How can a small protein grip a surface where greasy side chains, charged groups and backbone hydrogen-bonding sites lie side by side? Nonpolar groups favor burial, while polar ones need a partner to replace any water they lose. This site on a DUF3846 domain-containing protein from Parasutterella poses that problem across both strands and loops.

Target sequence, possibly one domain of the protein: MNQILAVLVTLDPDKSSRVIAREVVFDGTLAEMYRLIDCDTVEHIPLKLSNETVDVFVDEWGRFSSKPLMVITRRLMVFGNALMTQTGAEGEAVSLSDSARREISYLADEYHEITEGEEAGE

Starting design, a 77-residue minibinder: MEPIGEFVKNGELIAVFVAVKGGRIYLIIALIDENDRVSIQRFRISSEVAEEFEERSKHLSFEEFEELLREHGLRIR

Predicted structure:
């Protein structure tokens, strides 16, 4: 099994809608994906960066599993943790490039939640 | 994840979702302003109301979407 350098995007526990991009190493197995994302089925979403594409994995059923909405970019809104990797020449999961990791970190810092409201239903 | 409705007004992106938390159904409205600041509003709704929003939201203009909200006693702040 490989050691894959990925990014896990999670909600900031101190600022409920602000995301944190954290570098993680995982073994490339589906079981480790499930553990990091907290799910049993993943959905794959491509994220186009300036010069490359990143693979984003999230809980396929996140909006039904009590997971919070995360706004990562204007075009990437997901429920629950997002694990980001890249794809190698033969279709295998590989470590993110240095440029991808830097760009992901920049994107995660760009958005700030200022207000959050909840109207209790009756 | 694809929103059930998506609108642009005055430079703000407005994305709409239906989600479940703790066995309760919520209409979630995310607003992203021109400075990339995010505001999230959550409204607890019934399953019948959720179904109506899921069926109609992508076919509505923003003004029509706001009208649908008002029909159910809801408004975007």

All structures and outcomes here are computed predictions, with no experimental check.

At the start, binder strands 2 and 3 lie against target L69, V71, M77 and F79 and the neighboring loops, while strand 4 runs along the target's C-terminal stretch. Each variant is made from, and compared with, the best design so far, called the parent.

## Variant 1: position 41

Q: What happens with Q to N at position 41, in binder strand 4?

A: The variant greatly underperforms the parent in silico and is dropped. Binder Q41 only grazes target G117, and the shorter N41 rests against it. Elsewhere, however, binder V38 loses a backbone hydrogen bond to target I114, and binder E54 loses its salt bridge to target R63. These losses may outweigh the local gain.

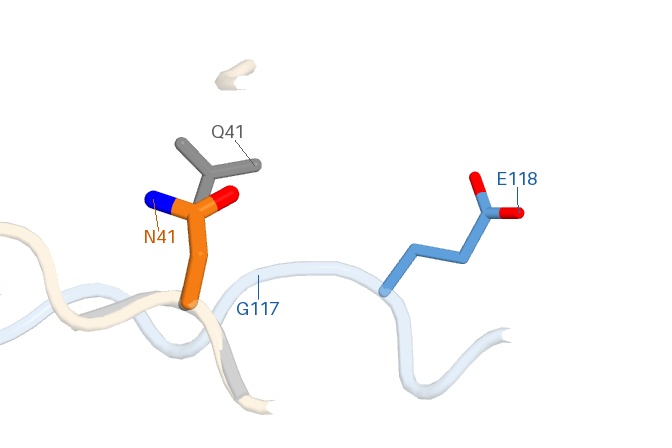
Q to N at binder position 41 near target G117 and E118, with the old side chain gray, the new one orange and target residues blue. In every panel, a dashed line is a polar contact in that particular model; the text counts only contacts that most of the models share.

## Variant 2: positions 1 and 43

Q: How does the binder fare with M to F at position 1 and F to V at position 43?

A: The pair is predicted to destabilize the complex severely. In the parent, loop residue M1 contacts target R63 and F79 and shares a backbone hydrogen bond with target M77, while F43 in strand 4 leans on target E119. The variant cannot be placed reliably, so neither the stiff ring at 1 nor the smaller side chain at 43 can be singled out.

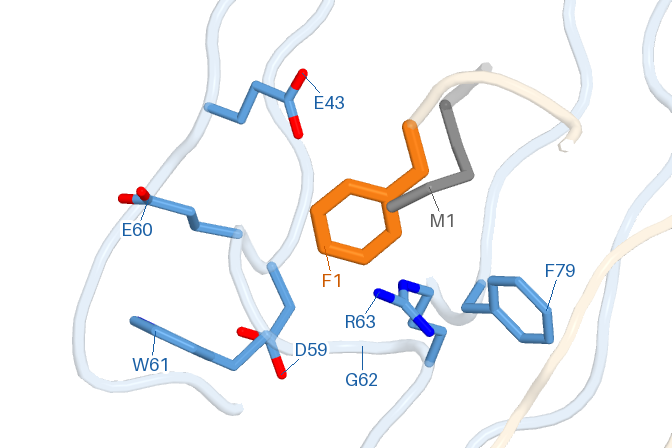
M to F at binder position 1, with target residues including W61, R63 and F79.

## Variant 3: position 21

Q: What follows from K to Q at position 21, at the end of binder strand 2?

A: This variant outperforms the parent in silico, and Q21 is carried forward. Like lysine, glutamine rests against target S66, but it adds a hydrogen bond to the backbone of target K67. A neutral amide may suit a loop that already bears positive charge on target R63 and K67.

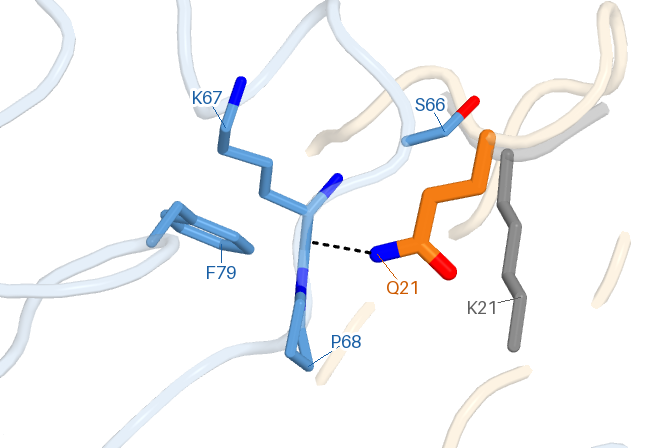
K to Q at binder position 21, beside target S66, K67, P68 and F79.

## Variant 4: position 42

Q: What is the effect of R to M at position 42, in binder strand 4?

A: The edit is predicted to destabilize the complex, so arginine stays. Binder R42 makes backbone hydrogen bonds with target G117 and E119, whereas M42 merely brushes that stretch. Methionine has the same backbone groups, so arginine's charge may help hold the acidic target tail in place for pairing.

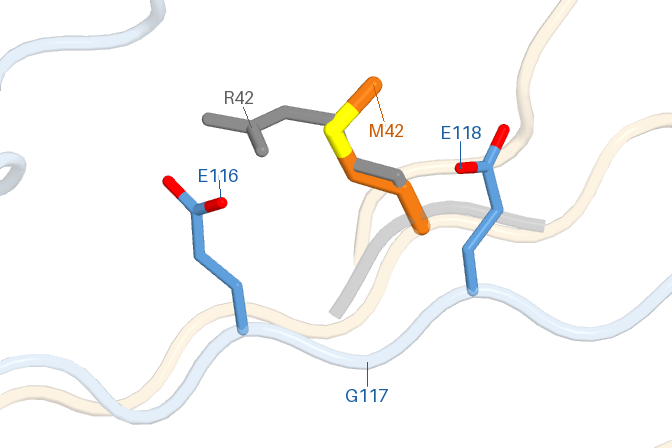
R to M at binder position 42, near target E116, G117 and E118.

## Variant 5: positions 15 and 20

Q: What comes of A to I at position 15 with V to D at position 20, both in binder strand 2?

A: In silico, the variant underperforms by a wide margin. The parent's A15 touches target M77, and its V20 lies on target F64 while pairing with the backbone of target R63 and S66. No dependable arrangement emerges after the edits. Isoleucine could crowd the methionine, or aspartate could be costly to strip of water beside an aromatic ring.

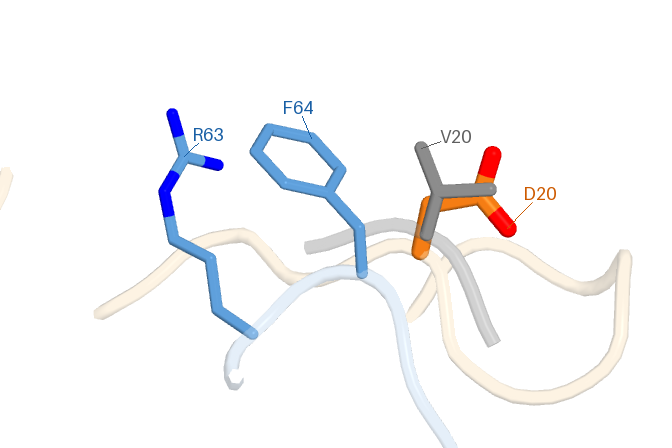
V to D at binder position 20, beside target R63 and F64.

## Variant 6: position 54

Q: What does E to K at position 54, in binder helix 1, do?

A: It underperforms the parent in silico. Binder E54 has only a light contact with target R63 in this parent, and K54 has no persistent target partner. The hydrogen bond from binder V18's backbone to target R63 also disappears, perhaps because the new positive charge pushes that arginine away.

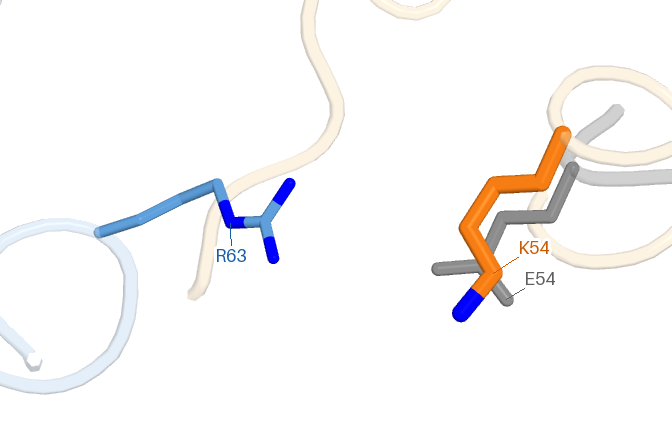
E to K at binder position 54, with target R63.

## Variant 7: position 38

Q: How does V to H at position 38, in binder strand 4, compare?

A: The variant performs about the same in silico, and the parent is retained. Both side chains sit against target V71 and H112, with histidine trading a backbone hydrogen bond to target E113 for a hydrogen bond to H112. Binder I32, I40 and F43 gain contacts, but binder D36 loses its salt bridge to target R74. The changes plausibly cancel.

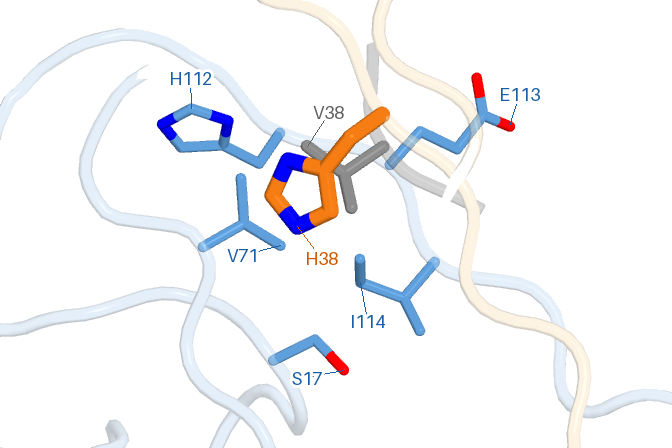
V to H at binder position 38, with target residues including V71, H112 and E113.

## Variant 8: positions 21 and 42

Q: What happens when Q to K at position 21 accompanies R to K at position 42?

A: Together they are predicted to destabilize the complex greatly. Binder K21 keeps the contacts with target S66 and K67 and also reaches S65 and F79, yet binder V20 and G22 lose their hydrogen bonds to target S66. Binder K42 only skims the tail, without arginine's backbone pairing to target G117 and E119. Either edit may contribute, but positive charge alone seems insufficient at 42.

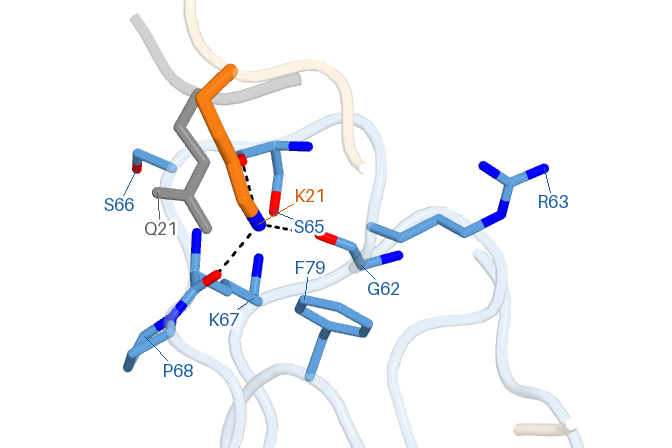
Q to K at binder position 21, with target residues including S65, S66, K67 and F79.

## Variant 9: positions 30 and 42

Q: What about A to E at position 30 plus R to Q at position 42?

A: The variant heavily underperforms in silico. The parent's A30, in strand 3, sits just within reach of target L69 and V71, and its R42 pairs with the target tail. The variant's placement is uncertain. Glutamate would bring bulk and charge toward a nonpolar patch, although losing arginine could also matter, as in variant 4.

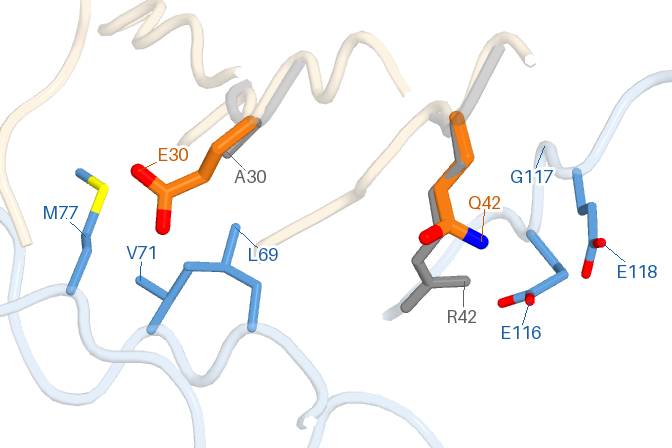
A to E at binder position 30 and R to Q at position 42, overlaid on the parent's pose with target L69, V71, M77 and E116 to G117 and E118.

## Variant 10: positions 1 and 39

Q: How does the complex respond to M to R at position 1 and S to P at position 39?

A: These edits are predicted to destabilize it sharply. Binder M1 lies against target R63 and F79, and binder S39 grazes target E113 and T115; the variant has no trustworthy pose. The new arginine might repel target R63, while proline might distort strand 4.

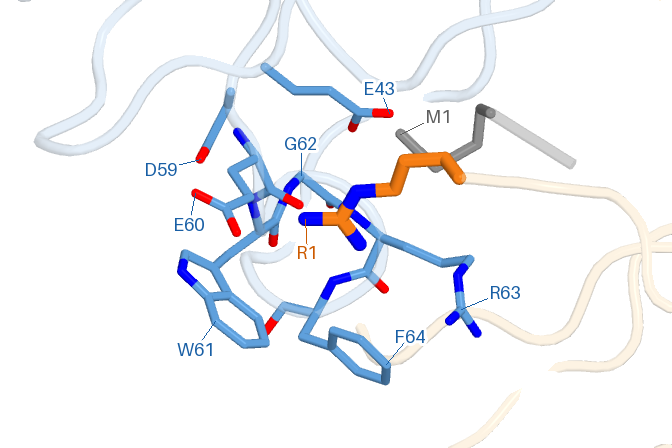
M to R at binder position 1, overlaid on the parent's pose near target residues including E43, D59 and R63.

## Variant 11: positions 17 and 36

Q: What results from F to M at position 17 and D to E at position 36?

A: The variant falls far short of the parent in silico. Binder F17 spans target L69, M77 and F79, and binder D36 forms a salt bridge with target R74 close to target E110. The new contacts cannot be assigned with confidence. Methionine may cover the patch less well than a ring, or the longer acid may misplace its charge.

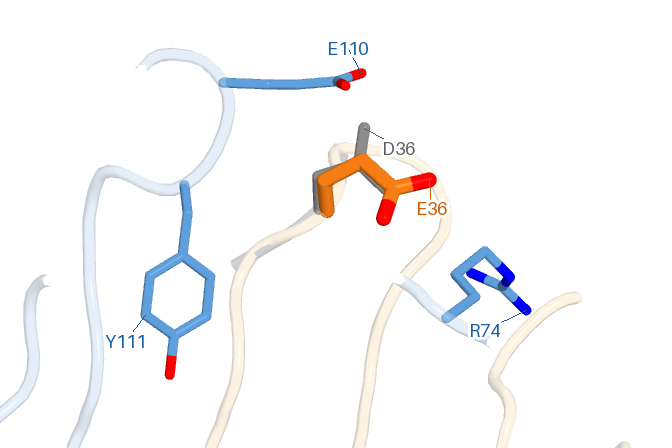
D to E at binder position 36, near target R74, E110 and Y111.

## Variant 12: position 19

Q: What is the outcome of A to D at position 19, in binder strand 2?

A: This single edit is predicted to destabilize the complex severely. Binder A19 fits against target R63 and F79, and with aspartate there is no reliable pose. The nearby arginine might seem to invite an acid, but burying a carboxylate against phenylalanine probably costs more than a salt bridge could repay.

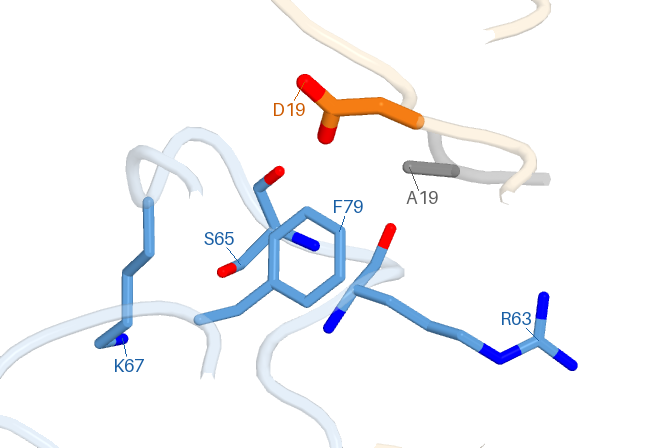
A to D at binder position 19, with target R63, S65, K67 and F79.

## Variant 13: positions 21 and 33

Q: Where do Q to K at position 21 and D to N at position 33 lead?

A: The variant underperforms in silico. In strand 3, binder N33 keeps the hydrogen bond that D33 makes through its backbone to target R74. Binder K21 still touches target S66 but lacks the bond to K67. Undoing variant 3 is a likely explanation, though the edit at 33 is not tested alone.

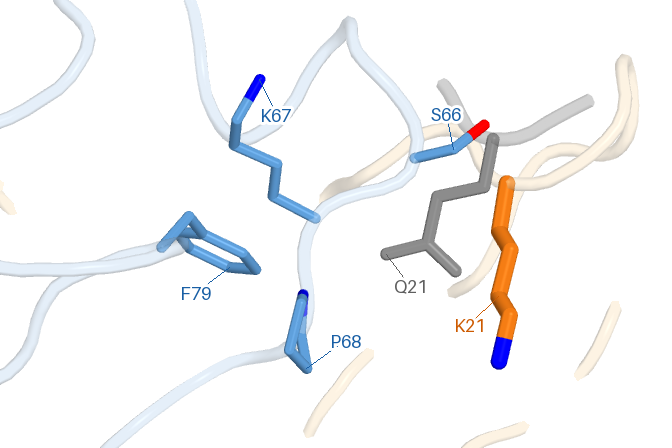
Q to K at binder position 21, beside target S66, K67, P68 and F79.

## Variant 14: positions 38 and 41

Q: What happens with V to P at position 38 and Q to N at position 41?

A: The pair is predicted to stabilize the complex, and both edits enter the parent. Binder P38 stays against target V71 and H112 but, lacking a backbone NH, gives up valine's hydrogen bond to target E113. Binder N41 grazes target T115 and no longer G117. Meanwhile, binder I40 gains contact with target H112 and backbone pairing with E113, binder R42 pairs with target T115, and binder D36 is no longer close to the like charge of target E110.

Strand 4 appears to settle into a better alignment. Because N41 alone does poorly in variant 1, proline may drive the gain, but no variant isolates it.

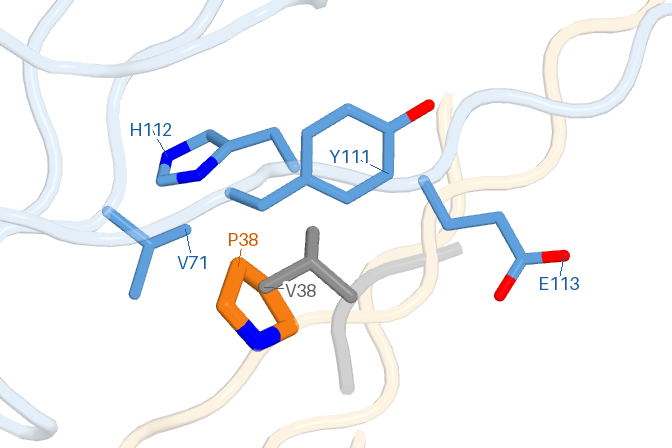
V to P at binder position 38, with target V71, Y111, H112 and E113.

## Variant 15: positions 36 and 72

Q: How do D to N at position 36 and H to N at position 72 play out?

A: The variant greatly underperforms in silico. Binder N36 exchanges the salt bridge with target R74 for a hydrogen bond to target E110 and contact with Y111. In helix 2, binder N72 loses histidine's faint contact with target E119 and A120. The binder shifts, and its V20, Q21 and G22 lose their links to target S66. The salt bridge may help anchor the pose, though the two edits are not separated.

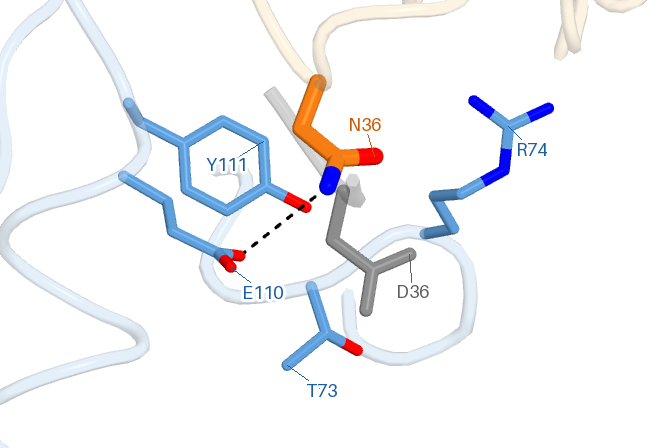
D to N at binder position 36, near target T73, R74, E110 and Y111.

## Variant 16: positions 19 and 32

Q: What do A to M at position 19 and I to L at position 32 bring?

A: They are predicted to destabilize the complex strongly. Binder A19 nestles against target R63 and F79, while binder I32 contacts target V71, R74 and M77. The variant finds no convincing placement. Methionine may be too large for alanine's space, and leucine's different branching may fit less well.

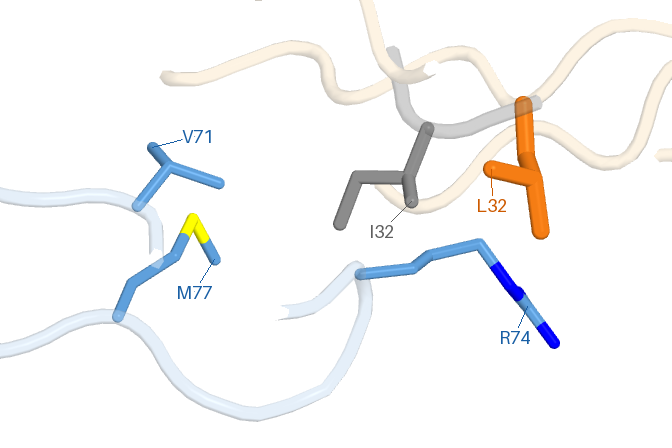
I to L at binder position 32, beside target V71, R74 and M77.

## Variant 17: position 20

Q: What is the effect of V to I at position 20?

A: The variant underperforms in silico by a large margin. Binder I20 keeps valine's contact with target F64 and backbone bonds to target R63 and S66, so local contacts do not explain the result. Farther away, binder I40 loses target H112, and binder S46 loses target A120 and G121. How one extra carbon would cause this is unclear.

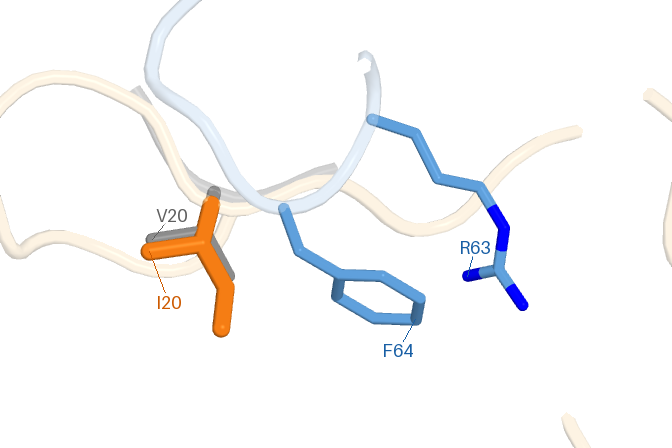
V to I at binder position 20, beside target R63 and F64.

## The resulting design

Variant 14 is the best overall and far outperforms the starting design in silico. It carries K to Q at position 21, V to P at position 38 and Q to N at position 41.

Final sequence: MEPIGEFVKNGELIAVFVAVQGGRIYLIIALIDENDRPSINRFRISSEVAEEFEERSKHLSFEEFEELLREHGLRIR

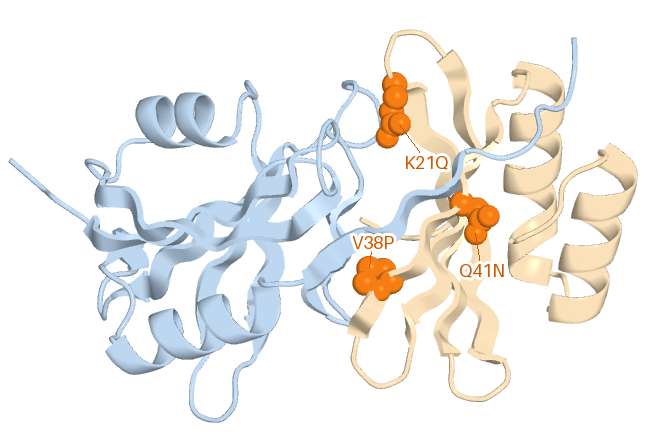
The whole final complex, with the target pale blue, the binder pale orange and side chains that differ from the start as orange spheres.

## What this target wants

The predictions favor a closely fitted nonpolar face over target L69, V71, M77 and F79. The binder supplies aromatic F17, aliphatic M1, I28 and I32, and small A15 and A19. Of these, only position 19 is tested alone.

At the target loop from R63 to K67, they favor backbone hydrogen bonds from binder V18, V20 and G22, with valine itself at 20 and a neutral amide at 21. Acidic side chains appear preferable at binder positions 36 and 54, near target R74 and R63 respectively.

Along the target's C-terminal stretch, the favored design pairs its backbone through I40, R42, R44 and S46, and offers R37, R42, R44 and R75 to target glutamates. Binder position 38 accepts several shapes, with proline favored in combination with N41.

The predictions argue against putting charge into the nonpolar face, enlarging its small residues, replacing binder R42 or reversing the charge at binder position 54. They also caution against assuming that a conservative edit is harmless: one carbon more or less can alter modelled contacts far across the interface.